The target is a DUF4440 domain-containing protein from Achromobacter.

Target sequence: MPDLSSHCQRLALDAHTRIEQWIGTPDAPDSQLADLLENFAPGFSMIAADGQRLSATALPALFASLRGARPGLKIDIDELAVLHADTASVLLSYRERHAWSAGATQRRATVLFTVQAGSQPKWAHLQETWA

Starting antibody Fv, with heavy (HC) and light (LC) chains each numbered sequentially: VH: EVQLVESGGGLVQPGGSLRLSCAASGFTFSDDEIHWVRQAPGKGLEWVASILDAYSFKYYADSVKGRFTISADTSKNTAYLQMNSLRAEDTAVYYCAREYDIRGLDYWGQGTLVTVSS VL: DIQMTQSPSSLSASVGDRVTITCRASQSIFYLLAWYQQKPGKAPKLLIYSGSRLASGVPSRFSGSRSGTDFTLTISSLQPEDFATYYCQQNASVYLTFGQGTKVEIK

Backbone model:
Amino acid sequence: MPDLSSHCQRLALDAHTRIEQWIGTPDAPDSQLADLLENFAPGFSMIAADGQRLSATALPALFASLRGARPGLKIDIDELAVLHADTASVLLSYRERHAWSAGATQRRATVLFTVQAGSQPKWAHLQETWA
Amino acid sequence: EVQLVESGGGLVQPGGSLRLSCAASGFTFSDDEIHWVRQAPGKGLEWVASILDAYSFKYYADSVKGRFTISADTSKNTAYLQMNSLRAEDTAVYYCAREYDIRGLDYWGQGTLVTVSS
Amino acid sequence: DIQMTQSPSSLSASVGDRVTITCRASQSIFYLLAWYQQKPGKAPKLLIYSGSRLASGVPSRFSGSRSGTDFTLTISSLQPEDFATYYCQQNASVYLTFGQGTKVEIK
């Protein structure tokens, strides 16, 4: 039975590399924001680590405010696991650690990817918890 | 038993074309990523192209993009690499390999030699 | 494009030696690095995946470790069959890239 689990694991990792570059680079070009935003489905929703709900419409302003906000940010992902996968969806979990000159944080995340025929999988829902 | 067997290598003139085959057995290759990796004589490994056939995702190294086409025939459990506009620097042993669950390339074929020479 | 810089390019060692090979990524690849062994005239053989996981049938004298974007392959006690060329490879991207290789030769 074909599934997208390997591909979605790579997409999750690539998205965090892009987030690292965006937040970590004061002069990041606008094209990087546009590329980052393409990862999210139009109906994307999120529960942030503090419990707030966010929708896809909040993402452009949120990420724009984060350009270079933590210069030199390093993001490390480990404990990546496939919780469920079928032909049209993948559910992943992982640990996400941030480090920069002024601090460090850690969260655990669960992300749902969905795919429509003929297109790349997109982030459909993300839930994060401070760890 | 997982096996990959390449075929179709040979001698070809610059500007010519050649099609390589990668016949798979012991797994349904459309469920896994199939990669082509080449090695020029005395040189290191160079990734060339990949396919996730069940979803028609295909990727190419910049050095071959526009000249090489990866494809698959599910009924034959076989992947193909169509190589057009061949150049001397394409001379190499061409391997096909499988990647399962982002665990690197765990099975490789024996390789097939492509020589591009006038 | 993610560049993998492998060192040394070659080394000479004796049976029983501890051998260390390093590989540096030009950007974050997280833990997604594999190591391969290749003998002359043969296809590469997967040794280590995900930075530190042993592939099936690989002896425990092989180990992998990671510090940031720096990865290390260690052979704790070199055996005669370990004289080969070793490659690192990142698979964090759909565009795979290999290090240039390290040839391990008999001293």

All structures and binding effects described here are predicted by computation, not measured in a laboratory.

## Round 1: HC Ile102

Phenylalanine goes in place of HC Ile102, which rests against the target's helical Ser6, Gln9 and Arg10. The variant is predicted to bind far more weakly. No reliable pose emerges, but the ring is probably too bulky to fit against this helix.

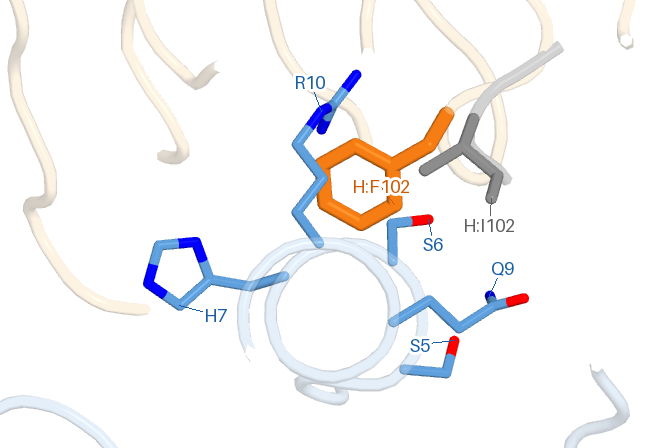
Phenylalanine (orange) in place of HC Ile102 (gray), overlaid on the parent pose, with target Ser6, Gln9 and Arg10 among the blue residues. In every panel, a dashed line is a polar contact in that particular model; the text follows the consensus of the predictions, so the two can differ.

## Round 2: LC Leu96

The mutation is phenylalanine in place of LC Leu96, a CDR-L3 residue with no stable target contact. It brings a predicted gain and enters the parent sequence. The ring reaches target Arg10 and may support that salt-bridged side chain, although HC Tyr55 loses contact with target Asp3.

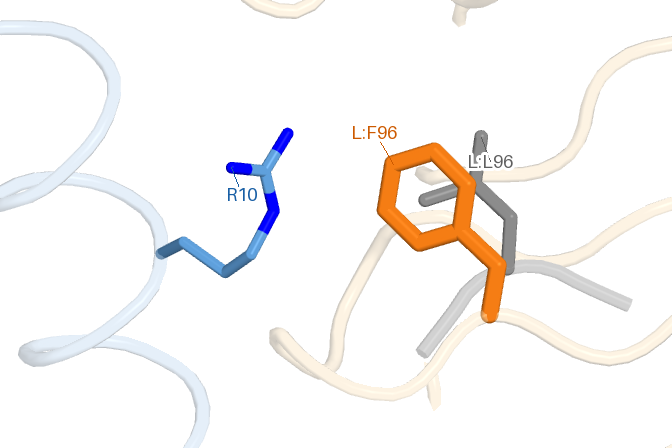
Phenylalanine in place of LC Leu96, with target Arg10.

## Round 3: HC Phe57

Tyrosine is tried in place of HC Phe57, which lies against target Leu4, His7, Gln120 and Pro121. Binding is predicted to be weaker. Tyrosine keeps these neighbors and adds target Ser119, but its hydroxyl finds no hydrogen bond and may shed water without compensation.

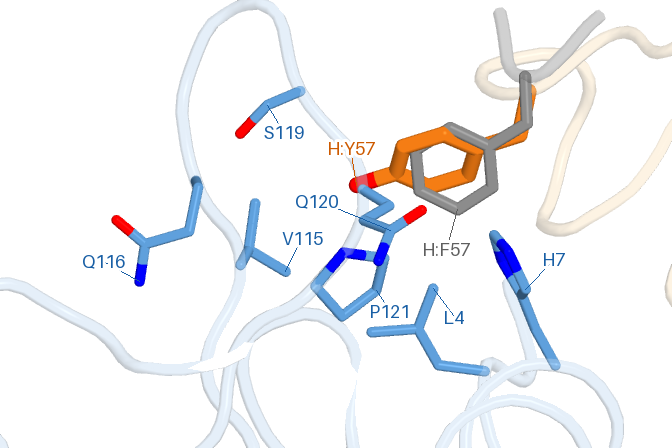
Tyrosine in place of HC Phe57, with target Leu4, His7 and Ser119 to Pro121.

## Round 4: LC Phe30

This round puts tyrosine in place of LC Phe30, which touches target Leu13, His16, Asp76 and Ile77. The variant is predicted to bind more tightly and becomes the parent sequence. Tyrosine gives up His16 but hydrogen bonds to the target's Thr17 side chain and the backbone of Leu13 and Thr17. A well-partnered hydroxyl likely explains the benefit.

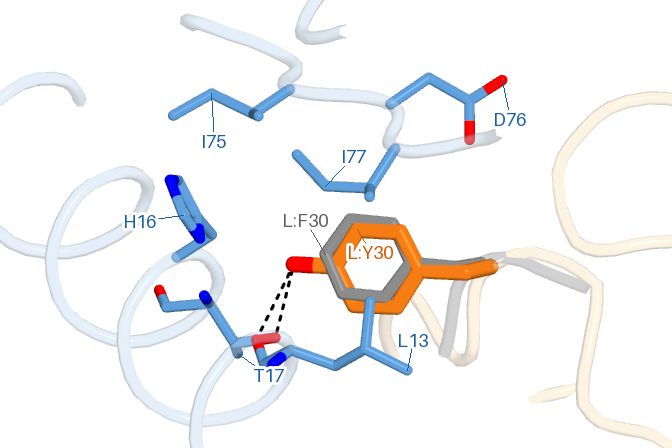
Tyrosine in place of LC Phe30, with target Leu13, His16, Thr17, Asp76 and Ile77.

## Round 5: HC Asp101

In CDR-H3, tyrosine goes in place of HC Asp101, whose backbone hydrogen bonds to target Ser6. The result is a large predicted loss. That bond survives, and tyrosine adds a hydrogen bond to target Asp3 and packing against Ser5, so the contacts leave the loss unexplained.

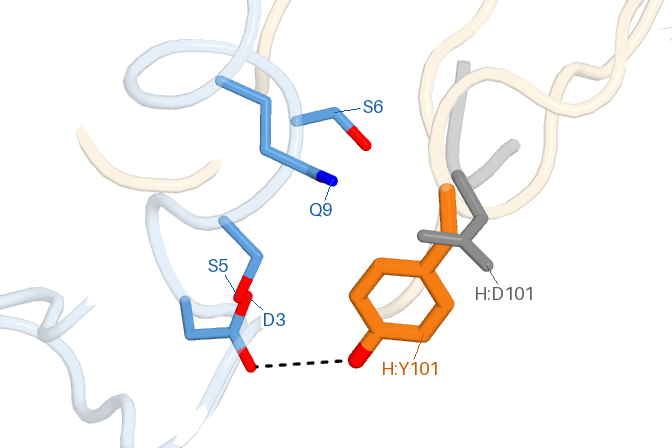
Tyrosine in place of HC Asp101, with target Asp3, Ser5, Ser6 and Gln9.

## Round 6: LC Leu32

Aspartate in place of LC Leu32 alters a CDR-L1 residue that leans on target Leu13. This is predicted to be severely damaging. The contact disappears, the pose shifts, and HC Ala54 and Tyr55 lose target Pro2 and Thr87, respectively. A charged group probably suits this hydrophobic spot poorly.

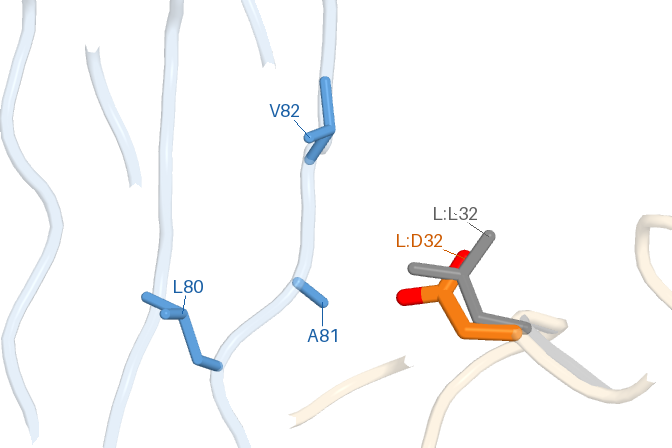
Aspartate in place of LC Leu32, with the parent overlaid on the new pose and target Leu80, Ala81 and Val82 shown.

## Round 7: LC Phe96

Next comes isoleucine in place of LC Phe96, whose ring meets target Arg10. The variant is predicted to bind more weakly. Like the original leucine, isoleucine makes no lasting contact, suggesting that the ring's reach or flat face matters more than hydrophobicity alone.

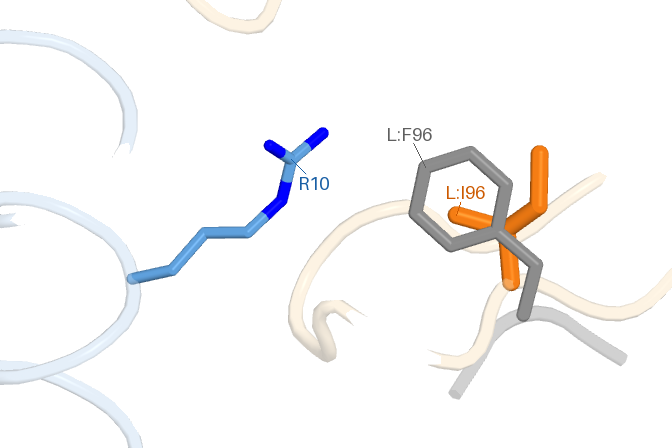
Isoleucine in place of LC Phe96, with target Arg10.

## Round 8: LC Tyr31

Asparagine goes in place of LC Tyr31, which sits against target Asp78. A predicted loss follows. Asparagine holds no stable contact, perhaps being too short to reach that strand. Several HC contacts also rearrange, with Glu33 gaining a hydrogen bond to target His7 and Ile102 leaving target Gln9.

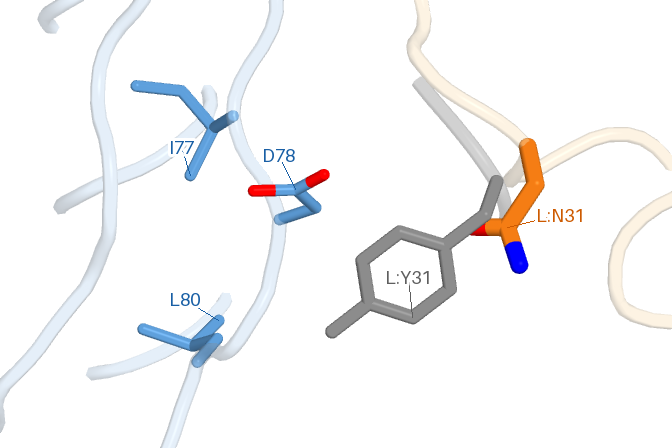
Asparagine in place of LC Tyr31, with target Ile77, Asp78 and Leu80.

## Round 9: LC Tyr31

Glycine in place of LC Tyr31 removes the side chain that meets target Asp78. It is predicted to be damaging. Glycine does not engage the target, although HC Leu52 now touches target His7 and LC Gln27 touches target Thr17. Together with asparagine, this suggests that the tyrosine's packing is useful.

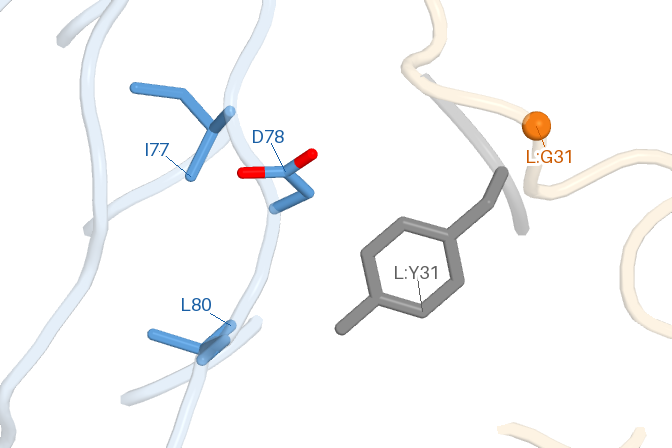
Glycine in place of LC Tyr31, with target Ile77, Asp78 and Leu80.

## Round 10: HC Ala54

In CDR-H2, phenylalanine is tried in place of HC Ala54, which contacts target Pro2. The mutation is predicted to be tolerated, without a gain, and is not kept. The ring retains Pro2 and adds target Thr87, but this extra contact may be too peripheral to matter.

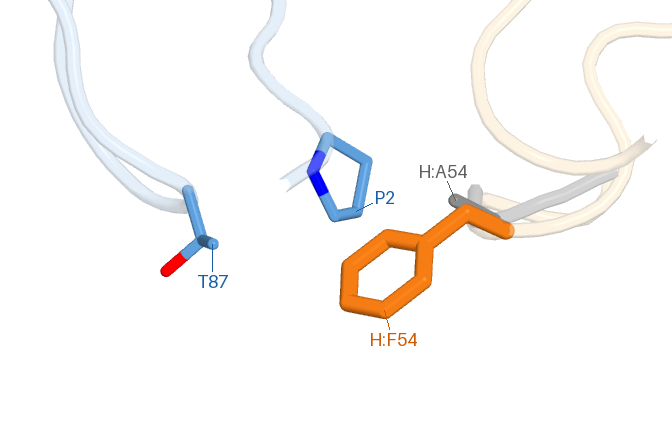
Phenylalanine in place of HC Ala54, with target Pro2 and Thr87.

## Round 11: LC Ser93

Glutamine goes in place of LC Ser93, which only grazes target Arg10. Predicted binding is essentially unchanged, and the parent sequence stands. Glutamine makes similarly faint contact, while neighboring LC Val94 loses its packing against Arg10. Position 93 appears to contribute little.

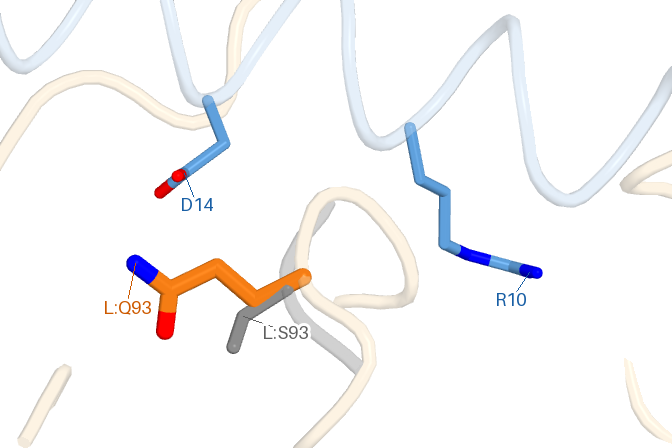
Glutamine in place of LC Ser93, with target Arg10 and Asp14.

## Round 12: LC Leu32

This round tests arginine in place of LC Leu32, the packing partner of target Leu13. The predicted loss is large, and the complex cannot be modelled with confidence. As with aspartate, the likely problem is charge where a compact nonpolar side chain fits.

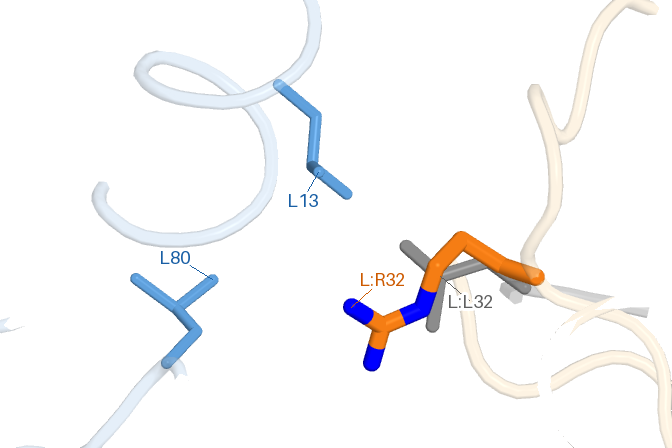
Arginine in place of LC Leu32, with target Leu13 and Leu80.

## Round 13: HC Phe29

Valine goes in place of HC Phe29, a CDR-H1 residue without persistent target contact. The mutation is predicted to be advantageous and joins the parent sequence. Valine makes no stable contact either, so direct interactions do not explain the gain. This position usually faces inward, and a smaller residue might let the loop settle differently.

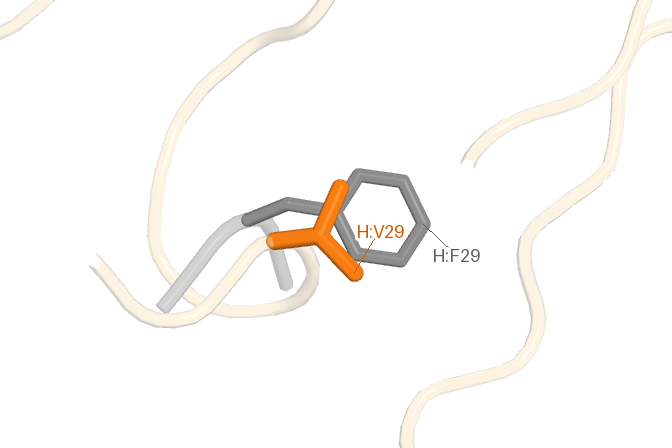
Valine in place of HC Phe29, with no target residue near enough to show.

## Round 14: HC Asp101

Asparagine is tried in place of HC Asp101, whose backbone now hydrogen bonds to target Asp3 and Ser6. The mutation is predicted to be neutral and is not carried forward. Those bonds persist, joined by one to target Gln9. The charge therefore seems dispensable, and tyrosine's earlier penalty may reflect its size.

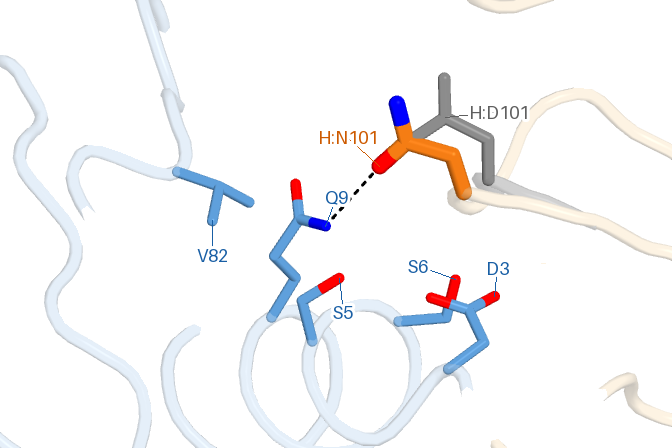
Asparagine in place of HC Asp101, with target Asp3, Ser6 and Gln9.

## Round 15: LC Tyr30

Tryptophan goes in place of LC Tyr30, which contacts target Leu13, Asp76 and Ile77 and hydrogen bonds to Leu13 and Thr17. The variant is predicted to bind far more weakly. The indole adds target His16 and Ile75 but loses the Thr17 backbone bond. LC Tyr31 leaves target Asp78, while HC Ile102 leaves target Arg10 and trades its Ser6 hydrogen bond for packing. The larger ring probably unsettles the wider interface.

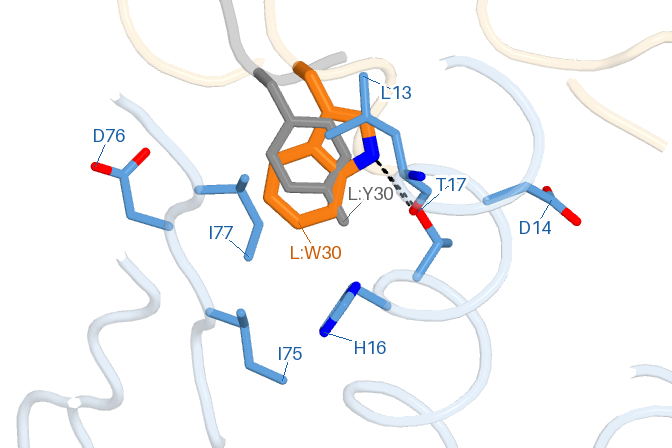
Tryptophan in place of LC Tyr30, with target Leu13, His16, Thr17 and Ile75 to Ile77.

## The resulting design

The best design carries phenylalanine in place of LC Leu96, tyrosine in place of LC Phe30 and valine in place of HC Phe29. It is predicted to bind far more tightly than the starting antibody.

Final sequence: VH: EVQLVESGGGLVQPGGSLRLSCAASGFTVSDDEIHWVRQAPGKGLEWVASILDAYSFKYYADSVKGRFTISADTSKNTAYLQMNSLRAEDTAVYYCAREYDIRGLDYWGQGTLVTVSS VL: DIQMTQSPSSLSASVGDRVTITCRASQSIYYLLAWYQQKPGKAPKLLIYSGSRLASGVPSRFSGSRSGTDFTLTISSLQPEDFATYYCQQNASVYFTFGQGTKVEIK

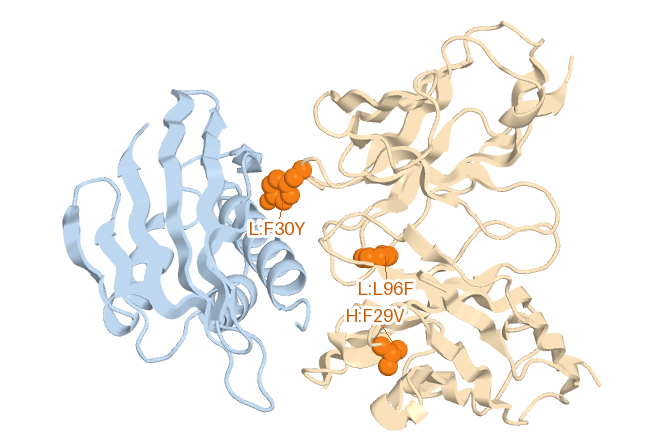
The final complex, with the target pale blue, the binder pale orange and the mutated side chains as orange spheres.

The predictions favor a binder that surrounds target Arg10, with salt bridges from HC Glu33 and Glu99, a backbone hydrogen bond from LC Asn91, and packing from HC Ile102 and an aromatic ring at LC 96. Around target Leu13, Thr17 and the neighboring strand, they favor tyrosines at LC 30 and 31 and nonpolar leucine at LC 32, while LC Arg66 pairs with target Asp76.

Near the target's N terminus, HC Asp31, Tyr55 and Tyr59 supply modelled contacts that, like the salt bridges, are untested by mutation. Phenylalanine is preferred to tyrosine at HC 57, a small polar residue suits HC 101, and valine is favored at HC 29. HC 54 and LC 93 appear more permissive.

The predictions argue against charge at LC 32, a shortened side chain at LC 31, aromatic bulk at HC 101 or 102, and tryptophan at LC 30, even where the larger residue touches more of the target.